Shaping a nanobody against a Nonomuraea methyltransferase

Target, a class I SAM-dependent methyltransferase from Nonomuraea: LALHYVDDLDAVLAACRHCLSPGGRLLITVVHPVITSHEAHQSTEQARTDWVVDDYFHPGTRQRDWLGNTVTWHHRTIEDYVTALARAQFAITALRECPPRPDRFNGDMAALARRQRVPLFLLLAGSRA

Starting nanobody, numbered sequentially along the chain: QVQLQESGGGSVQAGGSLRLSCVASGSIDDILLMDWYRQAPGKQRELVAGIDILGFTVYGDFVKGRFTISRDNAKNTVYLQMDSLKPEDTAVYYCAAGPLTYDGRLVKYWGHGTQVTVSS

A model of the two together, with the target as the first chain:
């Protein structure tokens, strides 16, 4: 589930719970809140050298330009995701911040080092109570 | 549907430079990562470079600093600047696009390719 595109998180999680038996499992993956927090507009030919975290505790939509289109993500903190799962009566069974895997960088050690500085994804697993 | 159109290929002497361009059009809602691949005759396609919506890049180990991937969002374009070209860089170069994933690269769309020929 790509929940960082979803505006009404509680409604989606309630629907997921309704479709599961007790003990049923839910796995969600979102772009990490560290990434979604800052609404940066970048028109650049160069790779990034750092990442700015800003407005972290202000949930809501964030927009980014990409190849002539606007991509909209919904920023939520890690606590927001955890609390929403609890409100939907899921018990969290795992939380992973998915560090980069070196074998996926095709020998580009500079790119790997940069990806090790900033988490890209948050994964949450839960079970229906 | 997404359409990927490459340009900028051609013939060049060893040591020369080329700049490849890839223009993306269509419904690109789930394209957050753009790659360049290459394929020489009789060989498998191999990743040359990639860039994502966040500006993070990756390069094939054979690139060794000779190529630079970049983007211009205003022009819907991703570039591959290829410097210090060698005869072994001769290949068809493909633009590729797909979603941002936490595990690996998933290509959903391919361009038709552009020929790069480097003579010794």

All structures and outcomes here are predictions drawn from computer-built interfaces, not measurements.

Problem: With the starting nanobody as the current lead, what does p.Asp52Phe in its CDR2 loop do?

Solution: The variant ranks far worse and is dropped. Asp52 only grazes target Trp66, yet with phenylalanine the nanobody cannot be placed reliably. The small acidic side chain may help shape the loop in a way a bulky ring cannot.

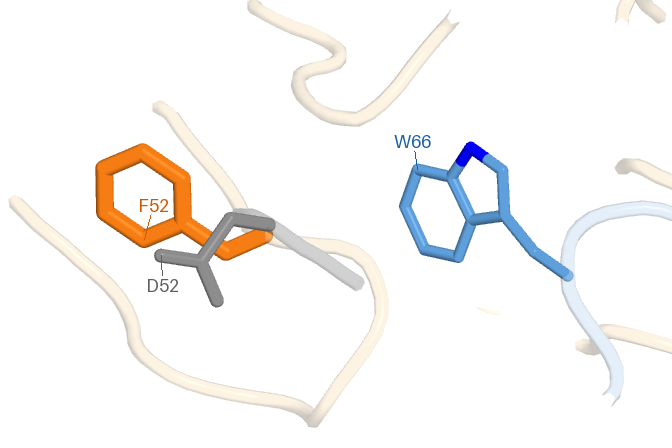
The change p.Asp52Phe, overlaid on the earlier pose near target Trp66, with the old side chain gray, the new one orange and the target blue. Throughout, dashed lines are the polar contacts of just the one model drawn; the discussion ignores those that don't recur across predictions.

Problem: How do p.Phe56Asp and p.Thr57Ala, both in CDR2, fare together?

Solution: The pair ranks about the same, so the current lead stays. Phe56 lies against target Arg114 and Arg115, whereas Asp56 forms a salt bridge with Arg114. Ala57 loses one of threonine's hydrogen bonds to that arginine but keeps the one made by its backbone. The charge pairing may offset what is lost.

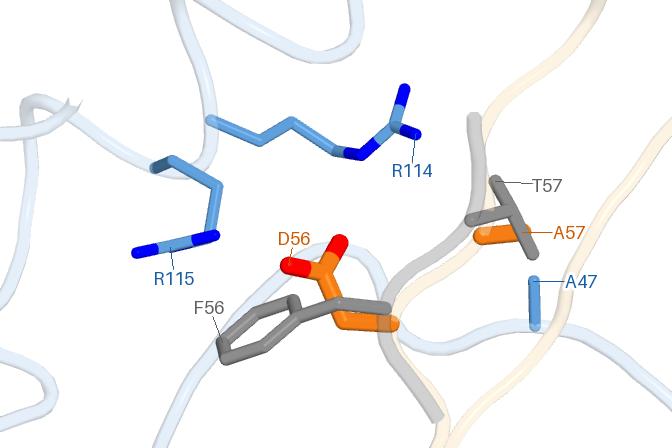
The changes p.Phe56Asp and p.Thr57Ala with target Ala47, Arg114 and Arg115.

Problem: What follows from p.Leu32Tyr in CDR1, p.Asp52His in CDR2, and p.Tyr102Leu and p.Gly104Ala in CDR3?

Solution: This set ranks far worse and is discarded. Leu32 rests on target Val71, and Tyr102 on target Cys98, Phe121 and Leu123, but the variant yields no dependable pose. Replacing Asp52 is a plausible cause, though the changes cannot be separated.

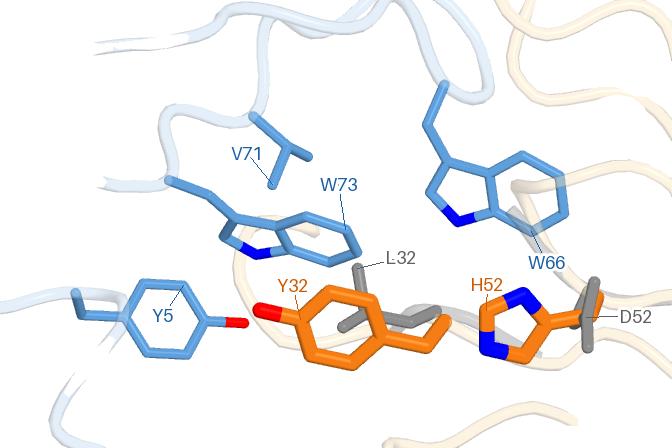
The changes p.Leu32Tyr and p.Asp52His, overlaid on the earlier pose, with target Tyr5, Trp66, Val71 and Trp73.

Problem: What happens when p.Tyr102Phe removes a hydroxyl from CDR3?

Solution: The variant ranks roughly level with the current lead and is not adopted. The ring still meets target Cys98 and Leu123, trading Phe121 for Thr29, so the hydroxyl appears dispensable.

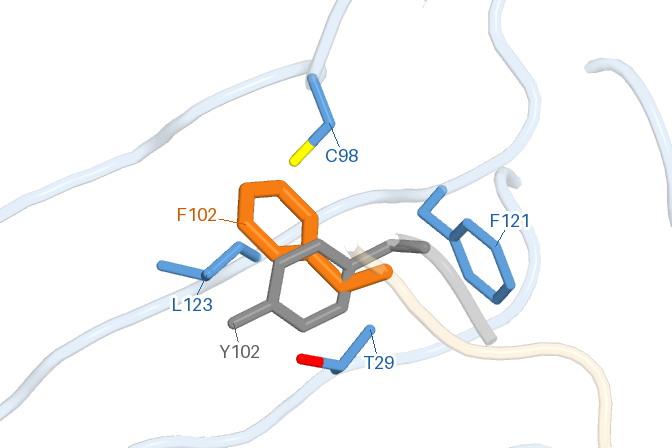
The change p.Tyr102Phe among target Thr29, Cys98, Phe121 and Leu123.

Problem: Where does p.Met34Ile in CDR1 leave the design?

Solution: It ranks better and becomes the current lead. Both side chains sit against target Trp66 and Leu67, and nanobody Tyr59 stops packing against target Asp108, so the contacts do not explain the gain. The stiffer, branched isoleucine may cover this hydrophobic patch while giving up less freedom of movement.

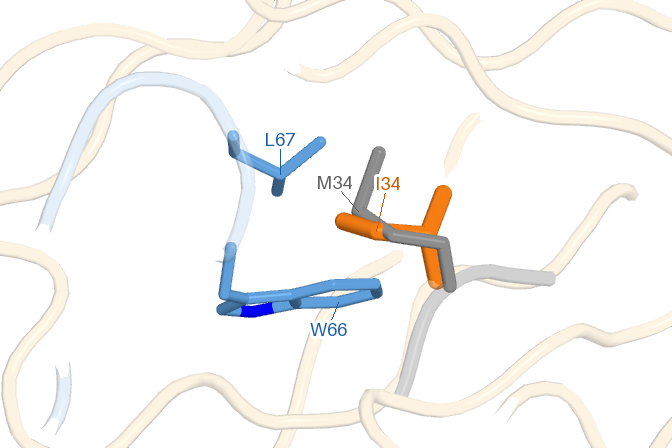
The change p.Met34Ile beside target Trp66 and Leu67.

Problem: What is the effect of p.Leu100Val in CDR3?

Solution: The variant ranks far worse, so leucine stays. Either residue contacts target Phe121, leaving no obvious reason for so large a drop. Valine is shorter and branches nearer the backbone, which might loosen the fit or alter the loop.

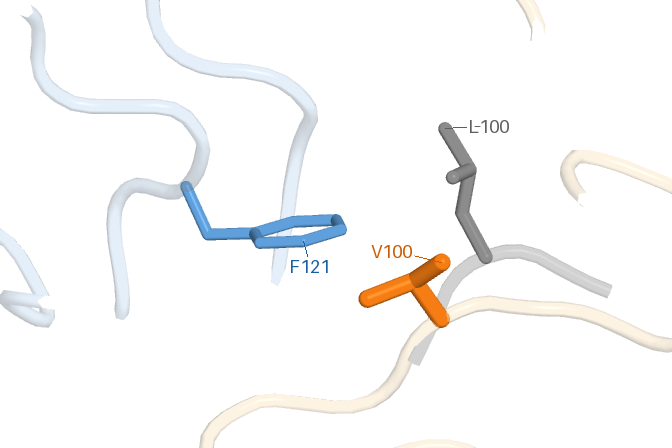
The change p.Leu100Val next to target Phe121.

Problem: How does the design respond to p.Ile28Asp and p.Ile34Trp in CDR1 with p.Asp52Asn and p.Phe56Asn in CDR2?

Solution: It ranks far worse, and the current lead stands. Beforehand, Ile28 and Ile34 both lean on target Trp66, and Phe56 on target Arg115; afterwards, the nanobody's placement is uncertain. Added charge and bulk around the tryptophan could be responsible, as could losing Asp52.

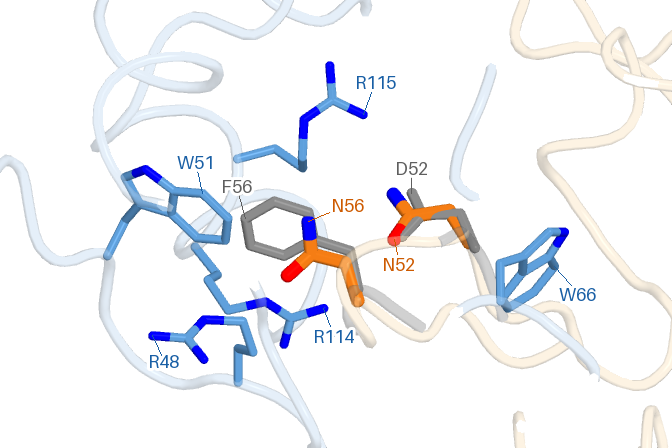
The changes p.Phe56Asn and p.Asp52Asn, overlaid on the earlier pose, with target Arg48, Trp51, Trp66, Arg114 and Arg115.

Problem: What comes of p.Thr57Ile in CDR2 plus p.Leu100Ile, p.Thr101Val and p.Tyr102Leu in CDR3?

Solution: Together they rank worse and are left behind. Ile57 keeps the backbone bond to target Arg114, Ile100 still meets target Phe121, and Val101 remains peripheral. Leu102 even adds contacts with target Thr29 and Phe121. Elsewhere, alongside some gains, Ile34 loses target Trp66 and Leu54 loses target Trp51. New hydrophobic contacts apparently need not make up for disturbed ones.

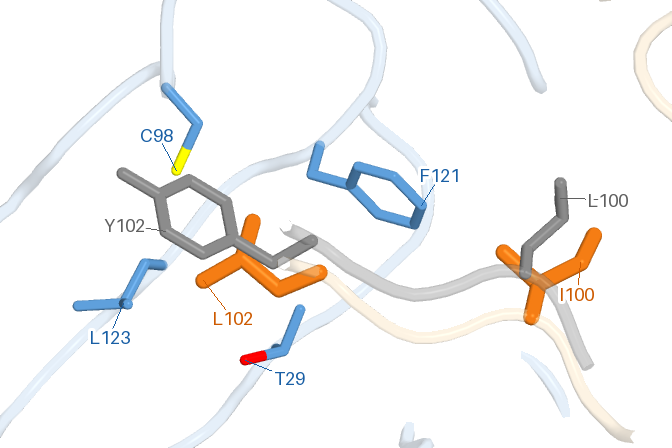
The changes p.Tyr102Leu and p.Leu100Ile with target Thr29, Cys98, Phe121 and Leu123.

Problem: How do p.Ile28Tyr and p.Leu32Ala in CDR1, p.Asp52Glu in CDR2 and p.Thr101Leu in CDR3 work out?

Solution: The combination ranks far worse and is set aside. Tyr28 retains isoleucine's packing against target Trp66 and Asn69 and adds hydrogen bonds to the backbone of target Trp66 and Leu67. The other changed positions make only glancing contact before and after. Nothing here clearly explains the fall, though changing Leu32 or Asp52 may unsettle the loops.

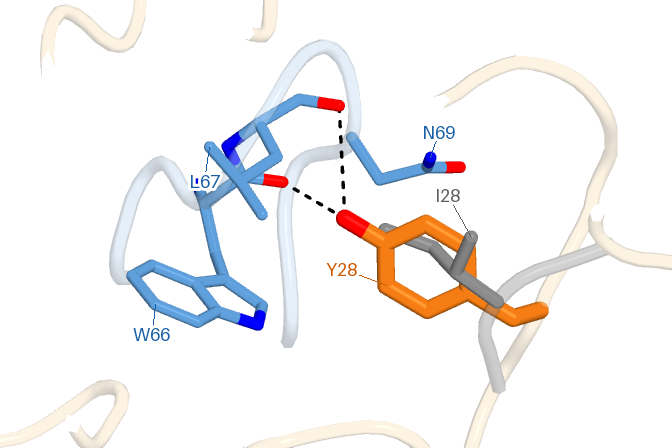
The change p.Ile28Tyr beside target Trp66, Leu67 and Asn69.

Problem: What about p.Asp52Glu and p.Leu54Thr in CDR2 with p.Tyr102Leu and p.Gly104Leu in CDR3?

Solution: This variant ranks worse, leaving the current lead in place. Leu54 nestles among target Ile35, Trp51 and Trp73, while the smaller, more polar threonine reaches only Trp51. Glu52 stays marginal, Leu102 adds target Phe121, and Leu104 finds no lasting partner. Underfilling the hydrophobic cluster is one likely cost, but it is not tested alone.

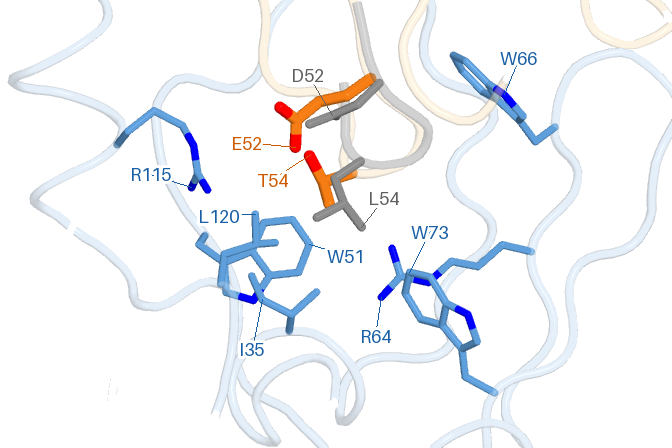
The changes p.Leu54Thr and p.Asp52Glu with target Ile35, Trp51, Arg64, Trp66, Trp73, Arg115 and Leu120.

Problem: What does p.Leu106Phe in CDR3 do?

Solution: It ranks about the same and is not kept. Neither side chain consistently reaches the target, which probably makes the larger ring immaterial.

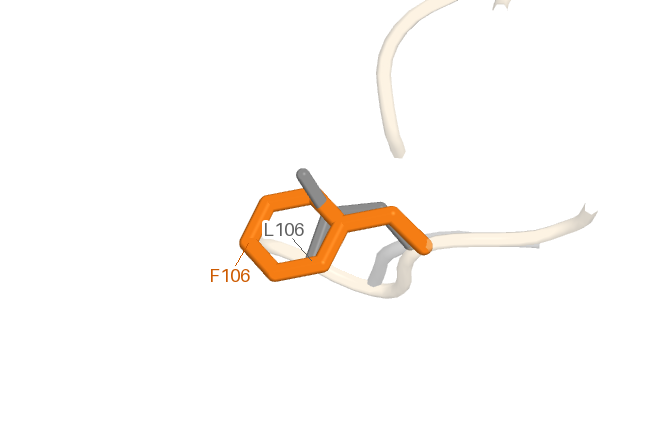
The change p.Leu106Phe, with no target residue near enough to draw.

Problem: How does p.Asp52Pro in CDR2 fare?

Solution: Proline ranks far worse, so aspartate remains. The light touch on target Trp66 gives way to a complex with no trustworthy arrangement. Proline restricts the backbone and removes aspartate's hydrogen-bonding groups, which again suggests a structural role for Asp52.

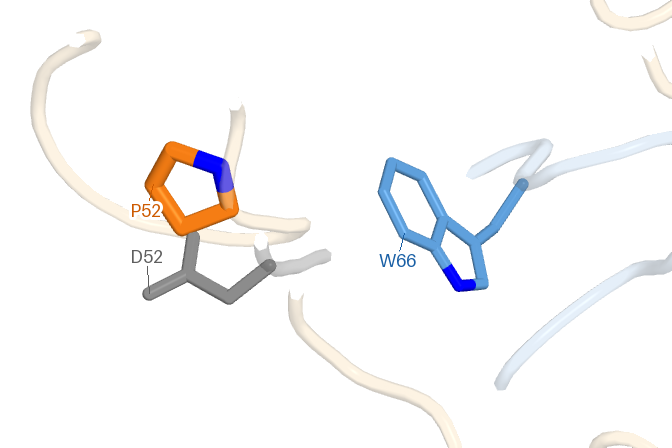
The change p.Asp52Pro near target Trp66.

Problem: What happens with p.Thr57Leu in CDR2?

Solution: The variant ranks about even with the current lead, which keeps its threonine. Leu57 gives up the backbone hydrogen bond to target Arg114 and rests against target Ala47 instead, while Ile34 slips off target Trp66. The new packing may balance these losses.

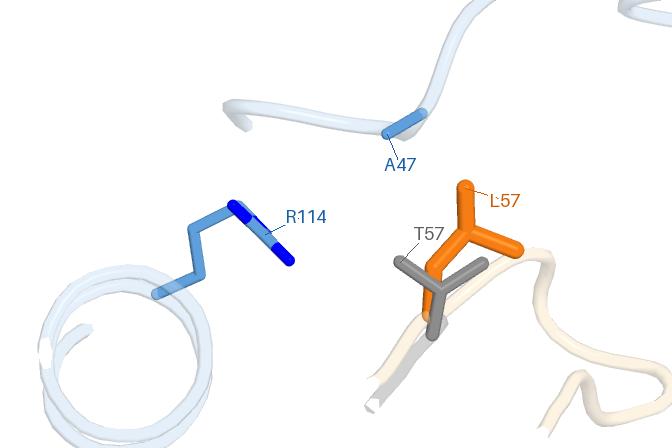
The change p.Thr57Leu with target Ala47 and Arg114.

Problem: What results from p.Leu33Glu in CDR1 and p.Tyr59Lys in CDR2?

Solution: The pair ranks worse and is dropped. Where Leu33 brushes target Trp66, Glu33 forms a salt bridge with target Arg114, and the nanobody shifts. Lys59 lacks tyrosine's backbone hydrogen bond to target Asp108, and Thr57 loses its own to target Arg114. The new charge pair may come at the expense of CDR2's alignment.

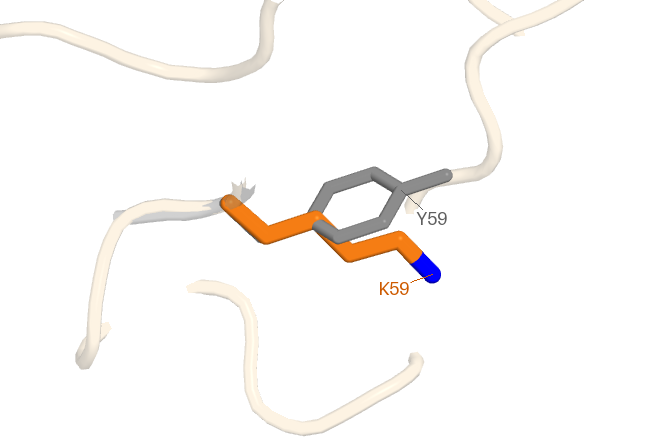
The change p.Tyr59Lys, with the old nanobody overlaid on the new pose and no target residue near enough to draw.

Problem: What do p.Ile31His and p.Leu33Thr in CDR1, p.Val58Leu in CDR2 and p.Thr101Glu in CDR3 do together?

Solution: The variant ranks better, and all four changes enter the current lead. Leu58 keeps valine's contact with target Phe105 and extends to Asp108. His31 preserves the backbone bond to target Trp66, while positions 33 and 101 stay at the fringe. Elsewhere, Val78 gains target Leu67 and Leu100 gains target Trp73. Broader packing may explain the rise, but no single change can claim it.

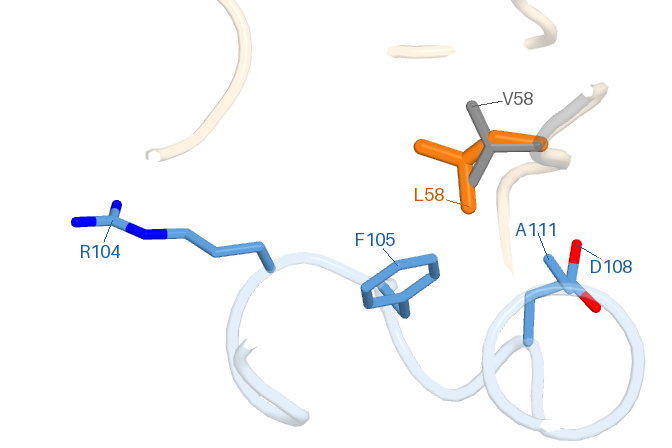
The change p.Val58Leu among target Arg104, Phe105, Asp108 and Ala111.

Problem: How do p.Ile28Lys in CDR1 and p.Leu100Asn in CDR3 affect the design?

Solution: They rank far worse and are discarded. Ile28 lies against target Trp66, Leu67 and Asn69, but lysine holds on to nothing. Leu100 meets target Trp73 and Phe121, whereas asparagine only skims Leu120 and Phe121. Ile34 also loses target Trp66. Charged or polar groups probably suit these largely hydrophobic surfaces poorly, though either change could dominate.

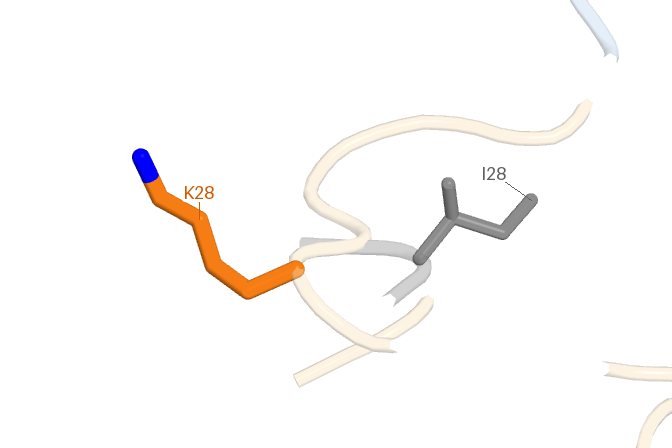
The change p.Ile28Lys, with the old nanobody overlaid on the new pose and no target residue within drawing range.

Problem: What follows from p.Tyr59Met in CDR2 and p.Gly104Arg in CDR3?

Solution: This pair ranks better and joins the current lead. Met59 keeps the backbone bond to target Asp108. Where glycine scarcely reaches target Arg104, the nanobody's new arginine hydrogen-bonds to that residue's backbone. Glu101 gains target Arg104 and Phe105, and Leu47 gains target Asn106, although Ile53, Phe56 and Tyr102 each shed some packing. Closer engagement of this stretch of the target may outweigh those losses, but neither change is tested alone.

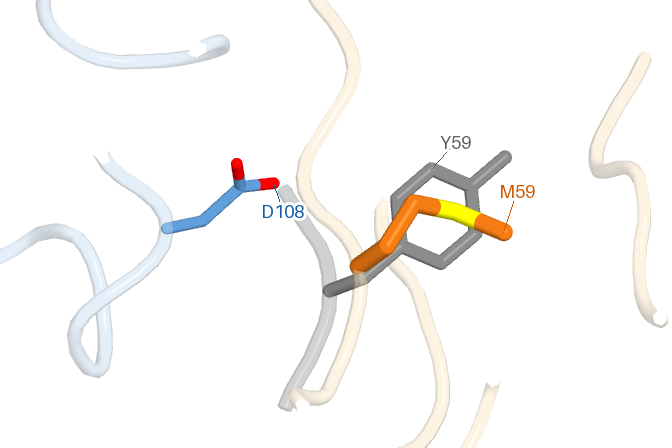
The change p.Tyr59Met beside target Asp108.

That variant is the best overall and ranks far better than the start, with a confidently predicted interface. It carries p.Ile31His, p.Leu33Thr, p.Met34Ile, p.Val58Leu, p.Tyr59Met, p.Thr101Glu and p.Gly104Arg.

Final nanobody: QVQLQESGGGSVQAGGSLRLSCVASGSIDDHLTIDWYRQAPGKQRELVAGIDILGFTLMGDFVKGRFTISRDNAKNTVYLQMDSLKPEDTAVYYCAAGPLEYDRRLVKYWGHGTQVTVSS

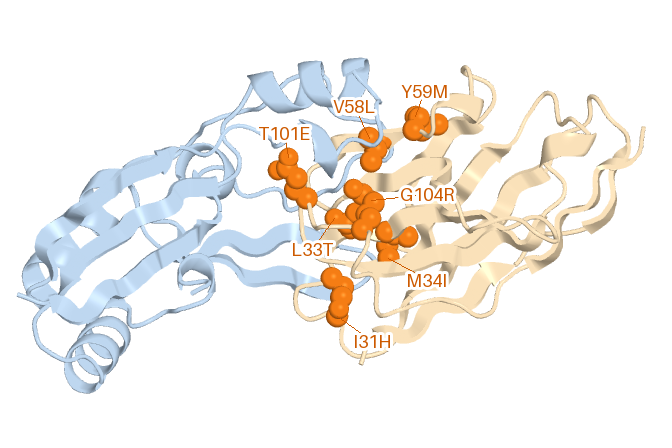
The final complex, with the target pale blue, the nanobody pale orange and the changed side chains as orange spheres.

The predictions favor branched hydrophobic side chains on this target's nonpolar patches: Ile28 and Ile34 around target Trp66, Leu54 among target Ile35, Trp51 and Trp73, Leu58 on target Phe105, and Leu100 near target Trp73 and Phe121. Polar contacts surround them. Nanobody positions 31, 57 and 59 bond through their backbones and accept more than one side chain, while framework Asn73 bonds to the target backbone on either side of Trp66. In the best design, Glu101 pairs with target Arg115, and the nanobody's Arg104 reaches the target backbone.

The predictions disfavor replacing Asp52, however slight its contact, since every variant that does so ranks lower. They also disfavor shortening Leu100 to valine. Charge at nanobody position 28, a small polar residue at 54, and Glu33 with Lys59 look unfavorable too, though that evidence comes only from combined changes.